The target is a DUF4440 domain-containing protein from Hyphomonadaceae.

Target sequence: MPDFSDIWDIEKQLWTGPAEEYDRLMAPHCVMVFPLPAGILKREKIIETVKLAPRWDHVEFDSETAVQSGEGTVTLAYVGRCLKDHDTYEAYCSSTYVKSDKGWQIVQHQQTPA

Starting minibinder: MLFERAVRALARFAAEDAGVSLESPPFERLVREIRRFGRSAGGAGVFLAAEVLEARRSGRSRSRFSREEEAEARRWFRYYREEARRLARQ

Folding the sequences together gives this model.
């Protein structure tokens, strides 16, 4: 089975990294689903959100599961635990990646707060 | 501290309209909820809502924002107004 460590590294980069990483690592047709009031966000709004808020300093993953669907699609499921200063956040998450000539890019993400 | 100002502005507008005291525990819980969400998914919406609501308080909102931006800001405001009411009932 393919090694998924590079995809897990991308997932961490998307939690803590700046908007430039989103522009590179996000597929053109990416959608993300968040609790209200944000709801469903598409590429432009996702990048805007990352630009406007301080990024998490640290994220840990737990209960990691990766499922490959065909040769170019991987879905991750995990519990994310995030920290910045004294703020913490925990969510049950899923992400889907597709392989392109640019490498693995995220096409879907969803967070369910714990 | 621009982000924190936006968080607290949105919380203040929502709480005032909901009749929730700004010196009450429900208000501080609302602030924490908005801040947490703003860091994960809500940053653009928190800033937009805060800016639209402040401009409306000053009477200058129409010329600065599109209809879509004002509609989004209203959705965020209404959501957190209802959250303020819910937290006050706890």
């Amino acid at each position: 089975m393919p090694d998924f460590s590079d995809i897990w590294d991308i997932e961490k980069q998307l939690w803590t990294g700046p908007a430039e990483e989103y522009d590179r690592l996000m597929a053109p047709h990416c959608v993300m689903v968040f609790p209200l009031p944000a709801g469903i966000l598409k590429r432009e709004k996702i990048i805007e959100t990352v630009k406007l808020a301080p990024r998490w300093d640290h994220v840990e993953f737990d209960s990691e599961t990766a499922v490959q669907s065909g040769e170019g699609t991987v879905t991750l499921a995990y519990v994310g635990r995030c920290l910045k200063d004294h703020d913490t956040y925990e969510a049950y998450c899923s992400s889907t990646y597709v392989k392109s000539d640019k490498g693995w890019q995220i096409v879907q993400h969803q967070q369910t707060p714990a | 501290m621009l982000f924190e100002r936006a968080v607290r502005a949105l919380a203040r507008f929502a709480a005032e309209d909901a009749g929730v005291s700004l010196e009450s525990p429900p208000f501080e819980r609302l602030v924490r909820e908005i801040r947490r969400f703003g860091r994960s998914a809500g940053g653009a919406g928190v800033f937009l809502a805060a800016e639209v609501l402040e401009a409306r308080r000053s009477g200058r909102s129409r010329s600065r924002f599109s209809r879509e931006e004002e509609a989004e800001a209203r959705r965020w405001f209404r959501y957190y107004r209802e959250e303020a009411r819910r937290l006050a009932r706890q």

Every structure and outcome described here is computed, so the verdicts reflect predictions and not measured affinities.

The first candidate carries F47I, in the binder's third helix, where Phe47 rests against the target's Leu52. Predicted affinity is essentially unchanged, and the starting design remains the reference, the design each candidate is built from and compared with. Ile47 touches the same leucine, which suggests that this hydrophobic contact does not need an aromatic ring.

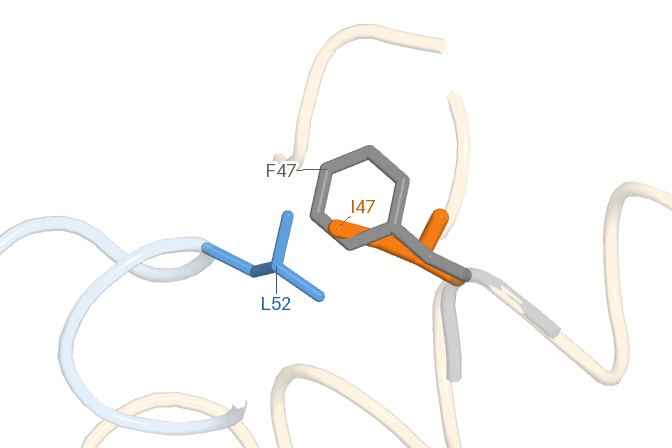
F47I beside the target's Leu52, with the old side chain in gray, the new one in orange and the target's residues in blue. Each close-up shows one of several predicted models, with close polar atoms joined by dashes; the text goes by what most predictions agree on, which may be fewer bonds.

Y80R changes the fourth helix, where the binder's Tyr80 lies against Pro37 in a target loop. Predicted binding is weaker. The model can no longer place the binder reliably, so there are no new contacts to read. Aromatic faces often pair well with proline rings, and a flexible, charged arginine is probably a poor substitute.

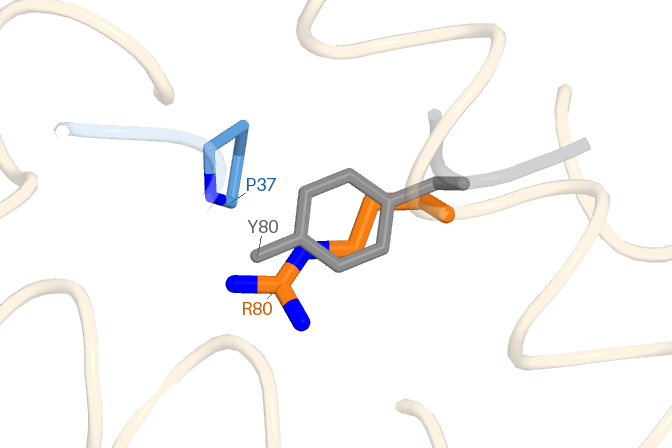
Y80R and the target's Pro37.

G38R puts a long side chain in the second helix, at a glycine that only grazes the target's Ala53. By the model, this candidate is less likely to bind. No trustworthy pose emerges. There may be too little room for arginine here, though the contacts cannot confirm a clash.

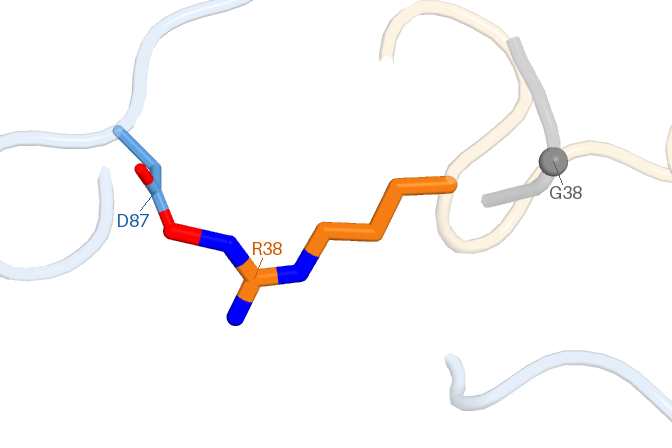
G38R, shown with the target's Asp87.

F47M returns to the phenylalanine that sits on the target's Leu52. Predicted binding holds about level, and the mutation is not kept. Met47 also lies against Leu52, so a flexible hydrophobic chain seems to serve as well as a branched one or a ring.

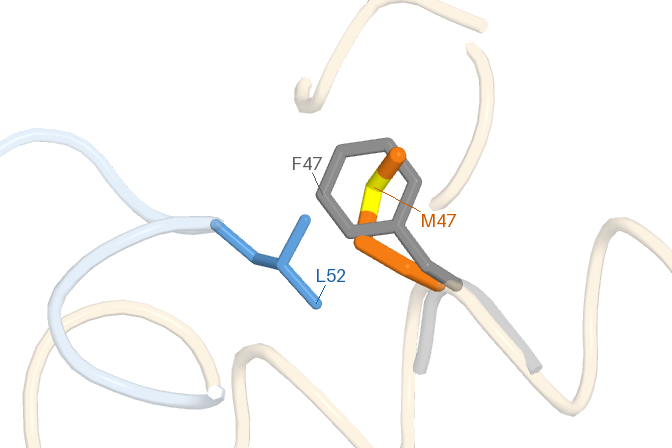
F47M next to the target's Leu52.

F47Y adds a hydroxyl to that same ring beside Leu52. The model sees little difference in affinity, and the reference stays. Tyr47 keeps the packing and adds a hydrogen bond to the leucine's backbone. A bond like this has to replace interactions with water, which may be why it brings no clear gain.

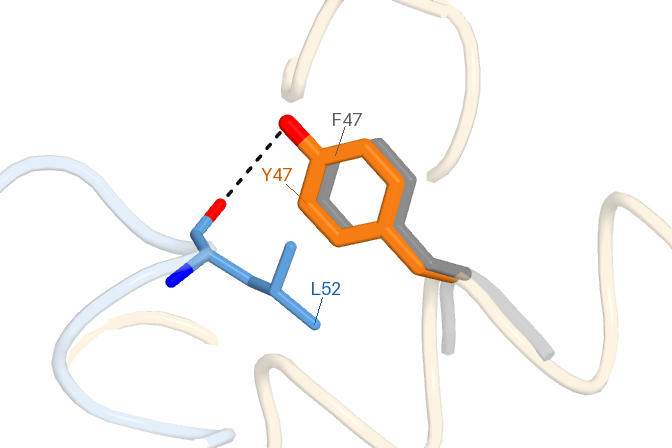
F47Y with the target's Leu52.

Next is Y79R, in the fourth helix, where the binder's Tyr79 covers both Leu36 and Pro37 of the target. Predicted affinity decreases sharply. The docking arrangement becomes uncertain, but a plausible reading is that this nonpolar stretch of loop needs a broad ring against it, which arginine cannot supply.

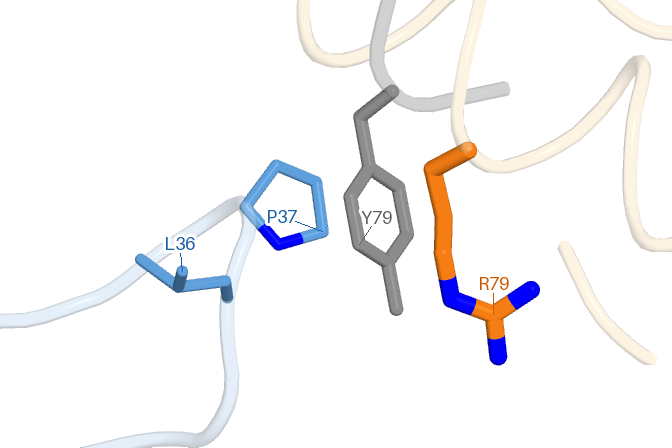
Y79R alongside the target's Leu36 and Pro37.

Y79M offers Leu36 and Pro37 an uncharged, hydrophobic side chain in place of the tyrosine. This candidate is far less likely to bind, by the model, and again has no dependable pose. Arginine's charge therefore seems an incomplete explanation for the previous result. Both replacements remove the flat, rigid ring and its hydroxyl, so something particular to tyrosine probably matters.

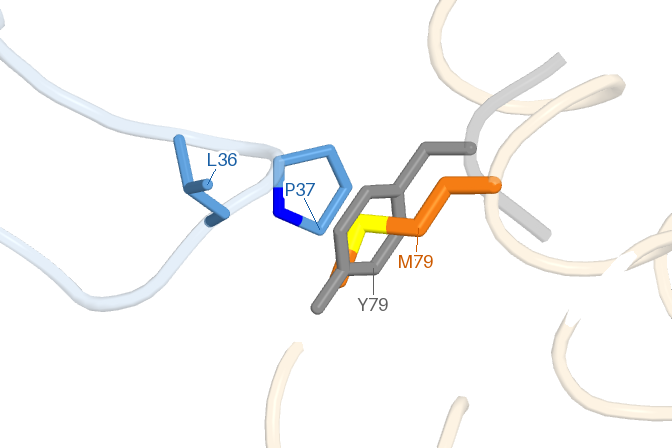
Y79M with the target's Leu36 and Pro37.

In the first helix, F3Q replaces a phenylalanine that leans on the target's Ala53 and Pro54. Predicted binding weakens. Gln3 still reaches Pro54 but loses Ala53, and its polar amide is likely a poorer cover for these nonpolar residues than the ring was.

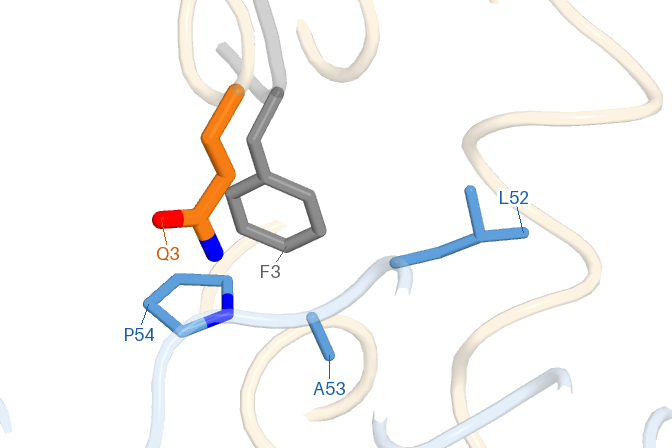
F3Q near the target's Leu52, Ala53 and Pro54.

G43N adds a side chain in the third helix, where the binder's Gly43 just brushes the target's Thr49, Leu52 and Ala53. The computed affinity decreases. Asn43 does pack against Leu52 and Ala53, but other contacts disappear: binder Phe3 leaves target Pro54, Arg39 stops packing on target Lys84, and Ala44 leaves target Glu48. The added bulk seems to shift the binder, as though glycine's small size were what lets it sit close.

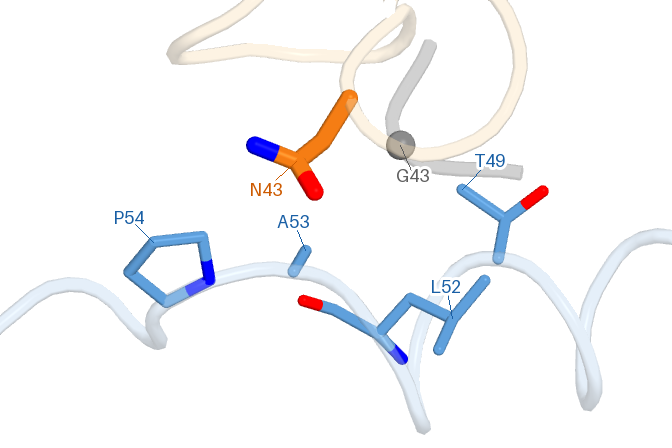
G43N among the target's Thr49, Leu52, Ala53 and Pro54.

W76R alters the fourth helix at Trp76, which lies over the target's Pro37 and Ala38. Predicted binding is much weaker. As with arginine at positions 79 and 80, the model cannot settle on a pose. The likely cause is the exchange of an aromatic surface for a charged chain against a nonpolar loop.

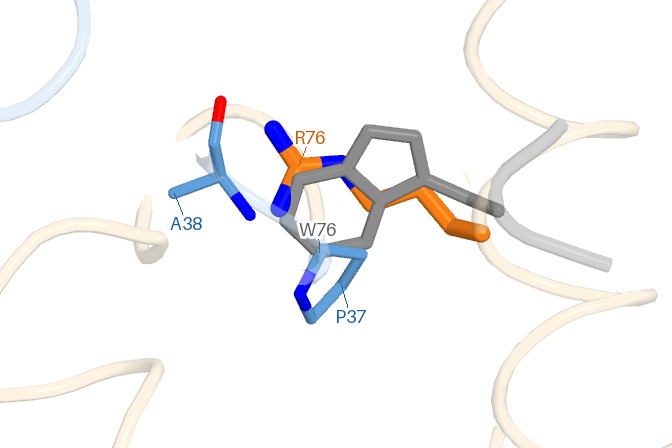
W76R and the target's Pro37 and Ala38.

One helical turn away, E72V removes the glutamate that forms a salt bridge with the target's Lys45. The model rates this candidate less likely to bind. Val72 makes no lasting contact with the target. The binder's Arg75 gains a hydrogen bond to the backbone of target Pro37, but that apparently does not make up for the lost charge pair.

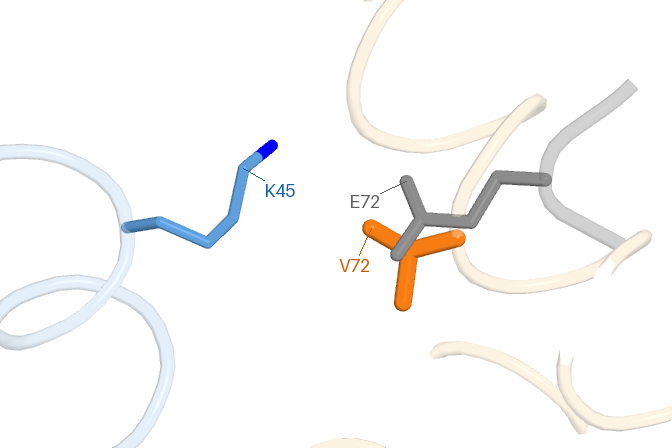
E72V beside the target's Lys45.

F3L tries a smaller hydrophobic residue where the binder's Phe3 meets the target's Ala53 and Pro54. Predicted affinity drops. Leu3 touches both residues, and binder Arg39 is no longer close to the like charge of target Lys84, so the contacts do not explain the loss. Taken with F3Q, the result suggests that phenylalanine's size or flat face counts for something.

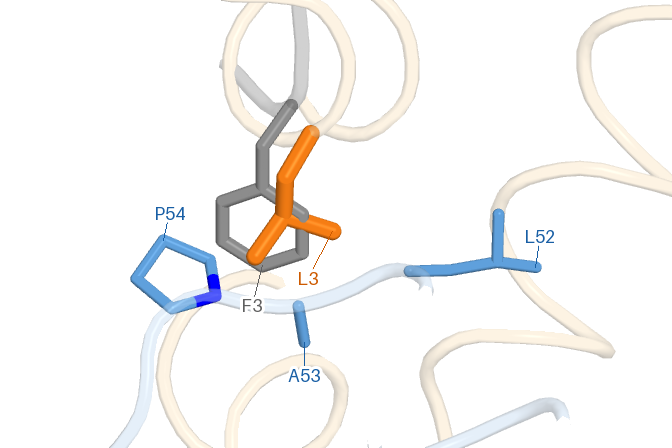
F3L with the target's Leu52, Ala53 and Pro54.

S40D introduces a negative charge in the second helix, where Ser40 touches the target's Tyr89. Predicted binding is about the same, and the serine stays. Asp40 trades Tyr89 for packing against target Trp56 and a hydrogen bond to target Gln111. The gains may simply balance the lost contact and the cost of drawing a carboxylate out of water.

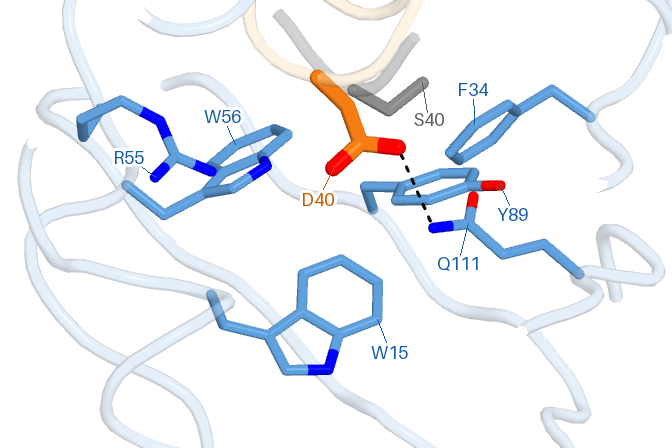
S40D surrounded by the target's Trp15, Phe34, Arg55, Trp56, Tyr89 and Gln111.

W76Y puts a smaller aromatic in place of the tryptophan on the target's Pro37 and Ala38. Predicted affinity increases, and this candidate becomes the reference. Tyr76 packs on Pro37, though not on Ala38 in this structure. Elsewhere, binder Ser40 gains a hydrogen bond to target Trp56, and binder Arg39 no longer has its charge close to target Lys84. Tyrosine keeps the ring that arginine lacked, and its smaller size may let the binder seat better.

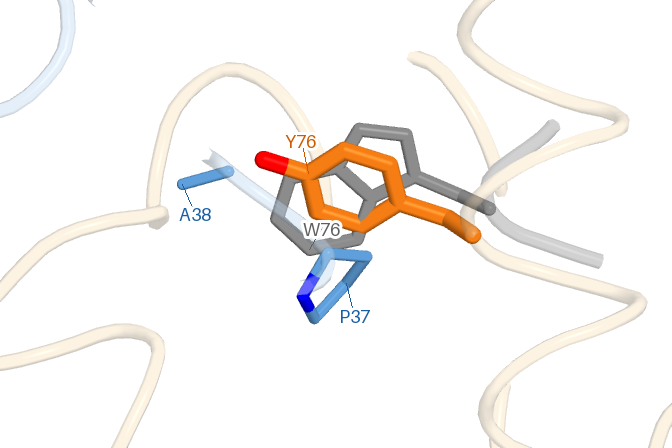
W76Y with the target's Pro37 and Ala38.

With Tyr76 in place, R36H shortens a second-helix arginine that lies along the target's Trp56 and Tyr89. A large decrease in predicted affinity follows. His36 only skims Thr88 and Tyr89, and the hydrogen bond from binder Ser40 to Trp56 is lost. Arginine's long chain and flat, charged tip suit aromatic neighbors, and histidine probably lacks the reach to do the same job.

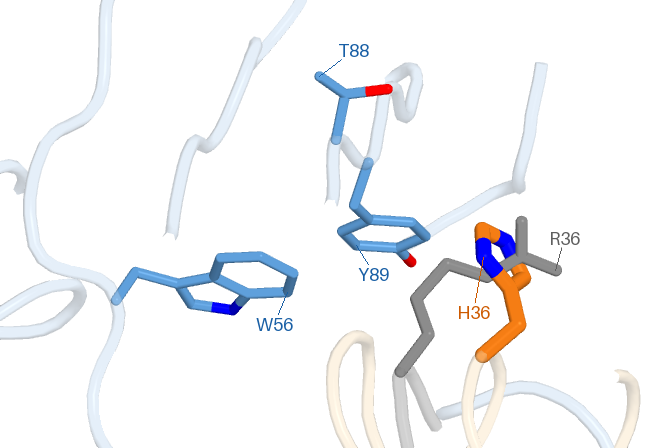
R36H near the target's Trp56, Thr88 and Tyr89.

F47Y is now tried on the reference containing Tyr76, where Phe47 still rests on the target's Leu52. Once more, predicted binding hardly moves, and the phenylalanine is retained. Tyr47 makes the same packing contact and backbone hydrogen bond with Leu52 as before, supporting the idea that this position is tolerant.

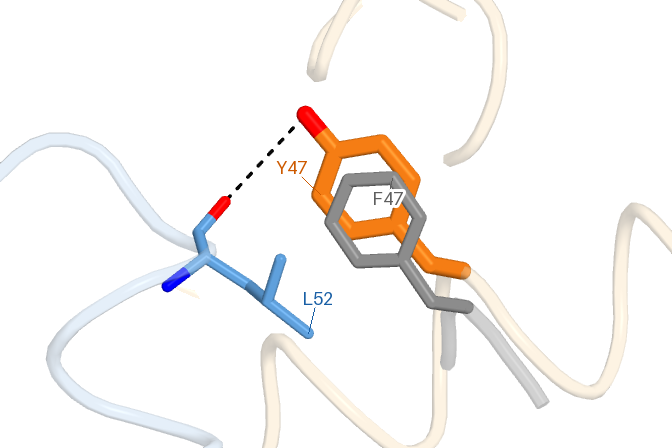
F47Y and the target's Leu52.

R39Y changes the second helix at Arg39, which packs against the target's Trp56 and Lys84 and forms a salt bridge with its Asp87. Predicted binding is much stronger, making this the new reference.

Tyr39 keeps Trp56 and Lys84, packs on Pro54 and Asp87 as well, and hydrogen bonds to Asp87. A backbone hydrogen bond also links it to target Arg55. Nearby, binder Arg36 now packs on Asp87 and binder Gly43 makes a backbone hydrogen bond to target Thr49, while Ser40 loses its contact with Tyr89. Tyrosine seems well matched to this mixed site: its ring fills the space, and its hydroxyl can partner the aspartate without bringing a positive charge near the lysine.

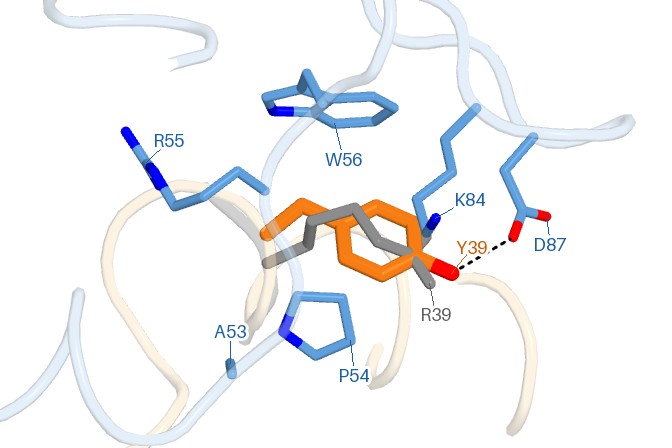
R39Y among the target's Ala53, Pro54, Arg55, Trp56, Lys84 and Asp87.

M1D changes the binder's first residue, a methionine with no steady contact with the target. The predicted affinity stays roughly where it was, and the mutation is left behind. Asp1 finds no partner either, as might be expected of a chain end away from the interface.

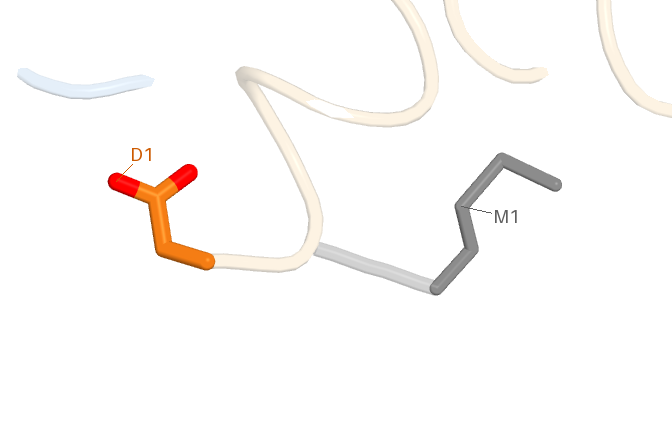
M1D, with the old binder laid onto the new pose and no target residue near enough to draw.

R35I places a hydrophobic residue in the second helix, where the reference's Arg35 forms a salt bridge with the target's Asp87. By the model, this candidate is more likely to bind, and the mutation is kept. Ile35 itself makes no stable target contact. Instead, binder Arg36 takes up a salt bridge with Asp87 and gives up a hydrogen bond to the backbone of target Thr88, while binder Phe37 loses touch with target Leu36. The benefit is probably indirect: removing one arginine may free its neighbor to pair with the aspartate.

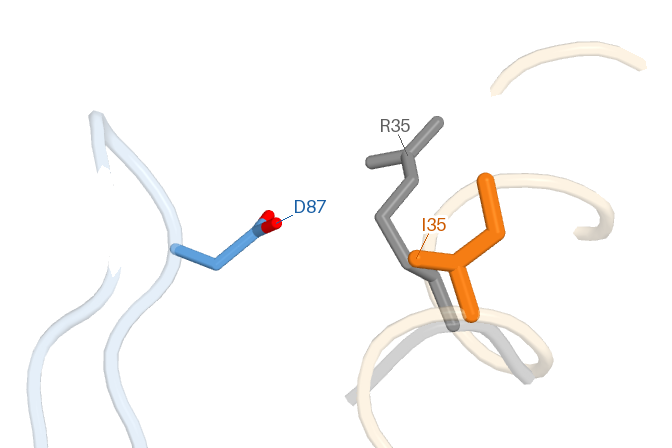
R35I and the target's Asp87.

The best design overall carries R35I/R39Y/W76Y. Its predicted binding is much stronger than that of the starting design, and the model is confident about its interface.

Final sequence: MLFERAVRALARFAAEDAGVSLESPPFERLVREIIRFGYSAGGAGVFLAAEVLEARRSGRSRSRFSREEEAEARRYFRYYREEARRLARQ

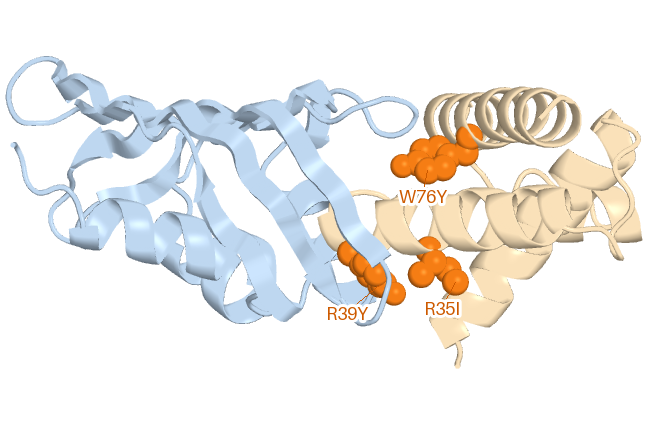
The whole final complex, with the target in pale blue, the binder in pale orange and the side chains that differ from the start as orange spheres.

For this target, the predictions favor aromatic rings around the loop from Leu36 to Ala38. The binder supplies them through Phe37 and tyrosines at 76, 79 and 80. Tyrosine is preferred to tryptophan at 76, while arginine at any of the three tyrosine positions, or methionine at 79, is best avoided. On the target's Ala53 and Pro54, phenylalanine at binder position 3 is favored over leucine or glutamine.

Around the target's Trp56, Lys84 and Asp87, the model prefers a tyrosine at binder position 39, able both to pack and to hydrogen bond, and the long arginine at 36 over histidine. In the final structure, binder Arg32 and Arg36 both form salt bridges with Asp87, and position 35 does better as isoleucine than as another arginine. Binder Glu72 is worth keeping opposite the target's Lys45.

Small residues appear to suit the places where the chains come close. Glycine is favored over arginine at binder position 38 and over asparagine at 43, and Ala41, Gly43 and Ala44 all make backbone hydrogen bonds to the target's Thr49. There is more freedom at binder position 47, where phenylalanine, isoleucine, methionine and tyrosine all cover the target's Leu52 to similar predicted effect, and at positions 1 and 40, where aspartate makes little difference.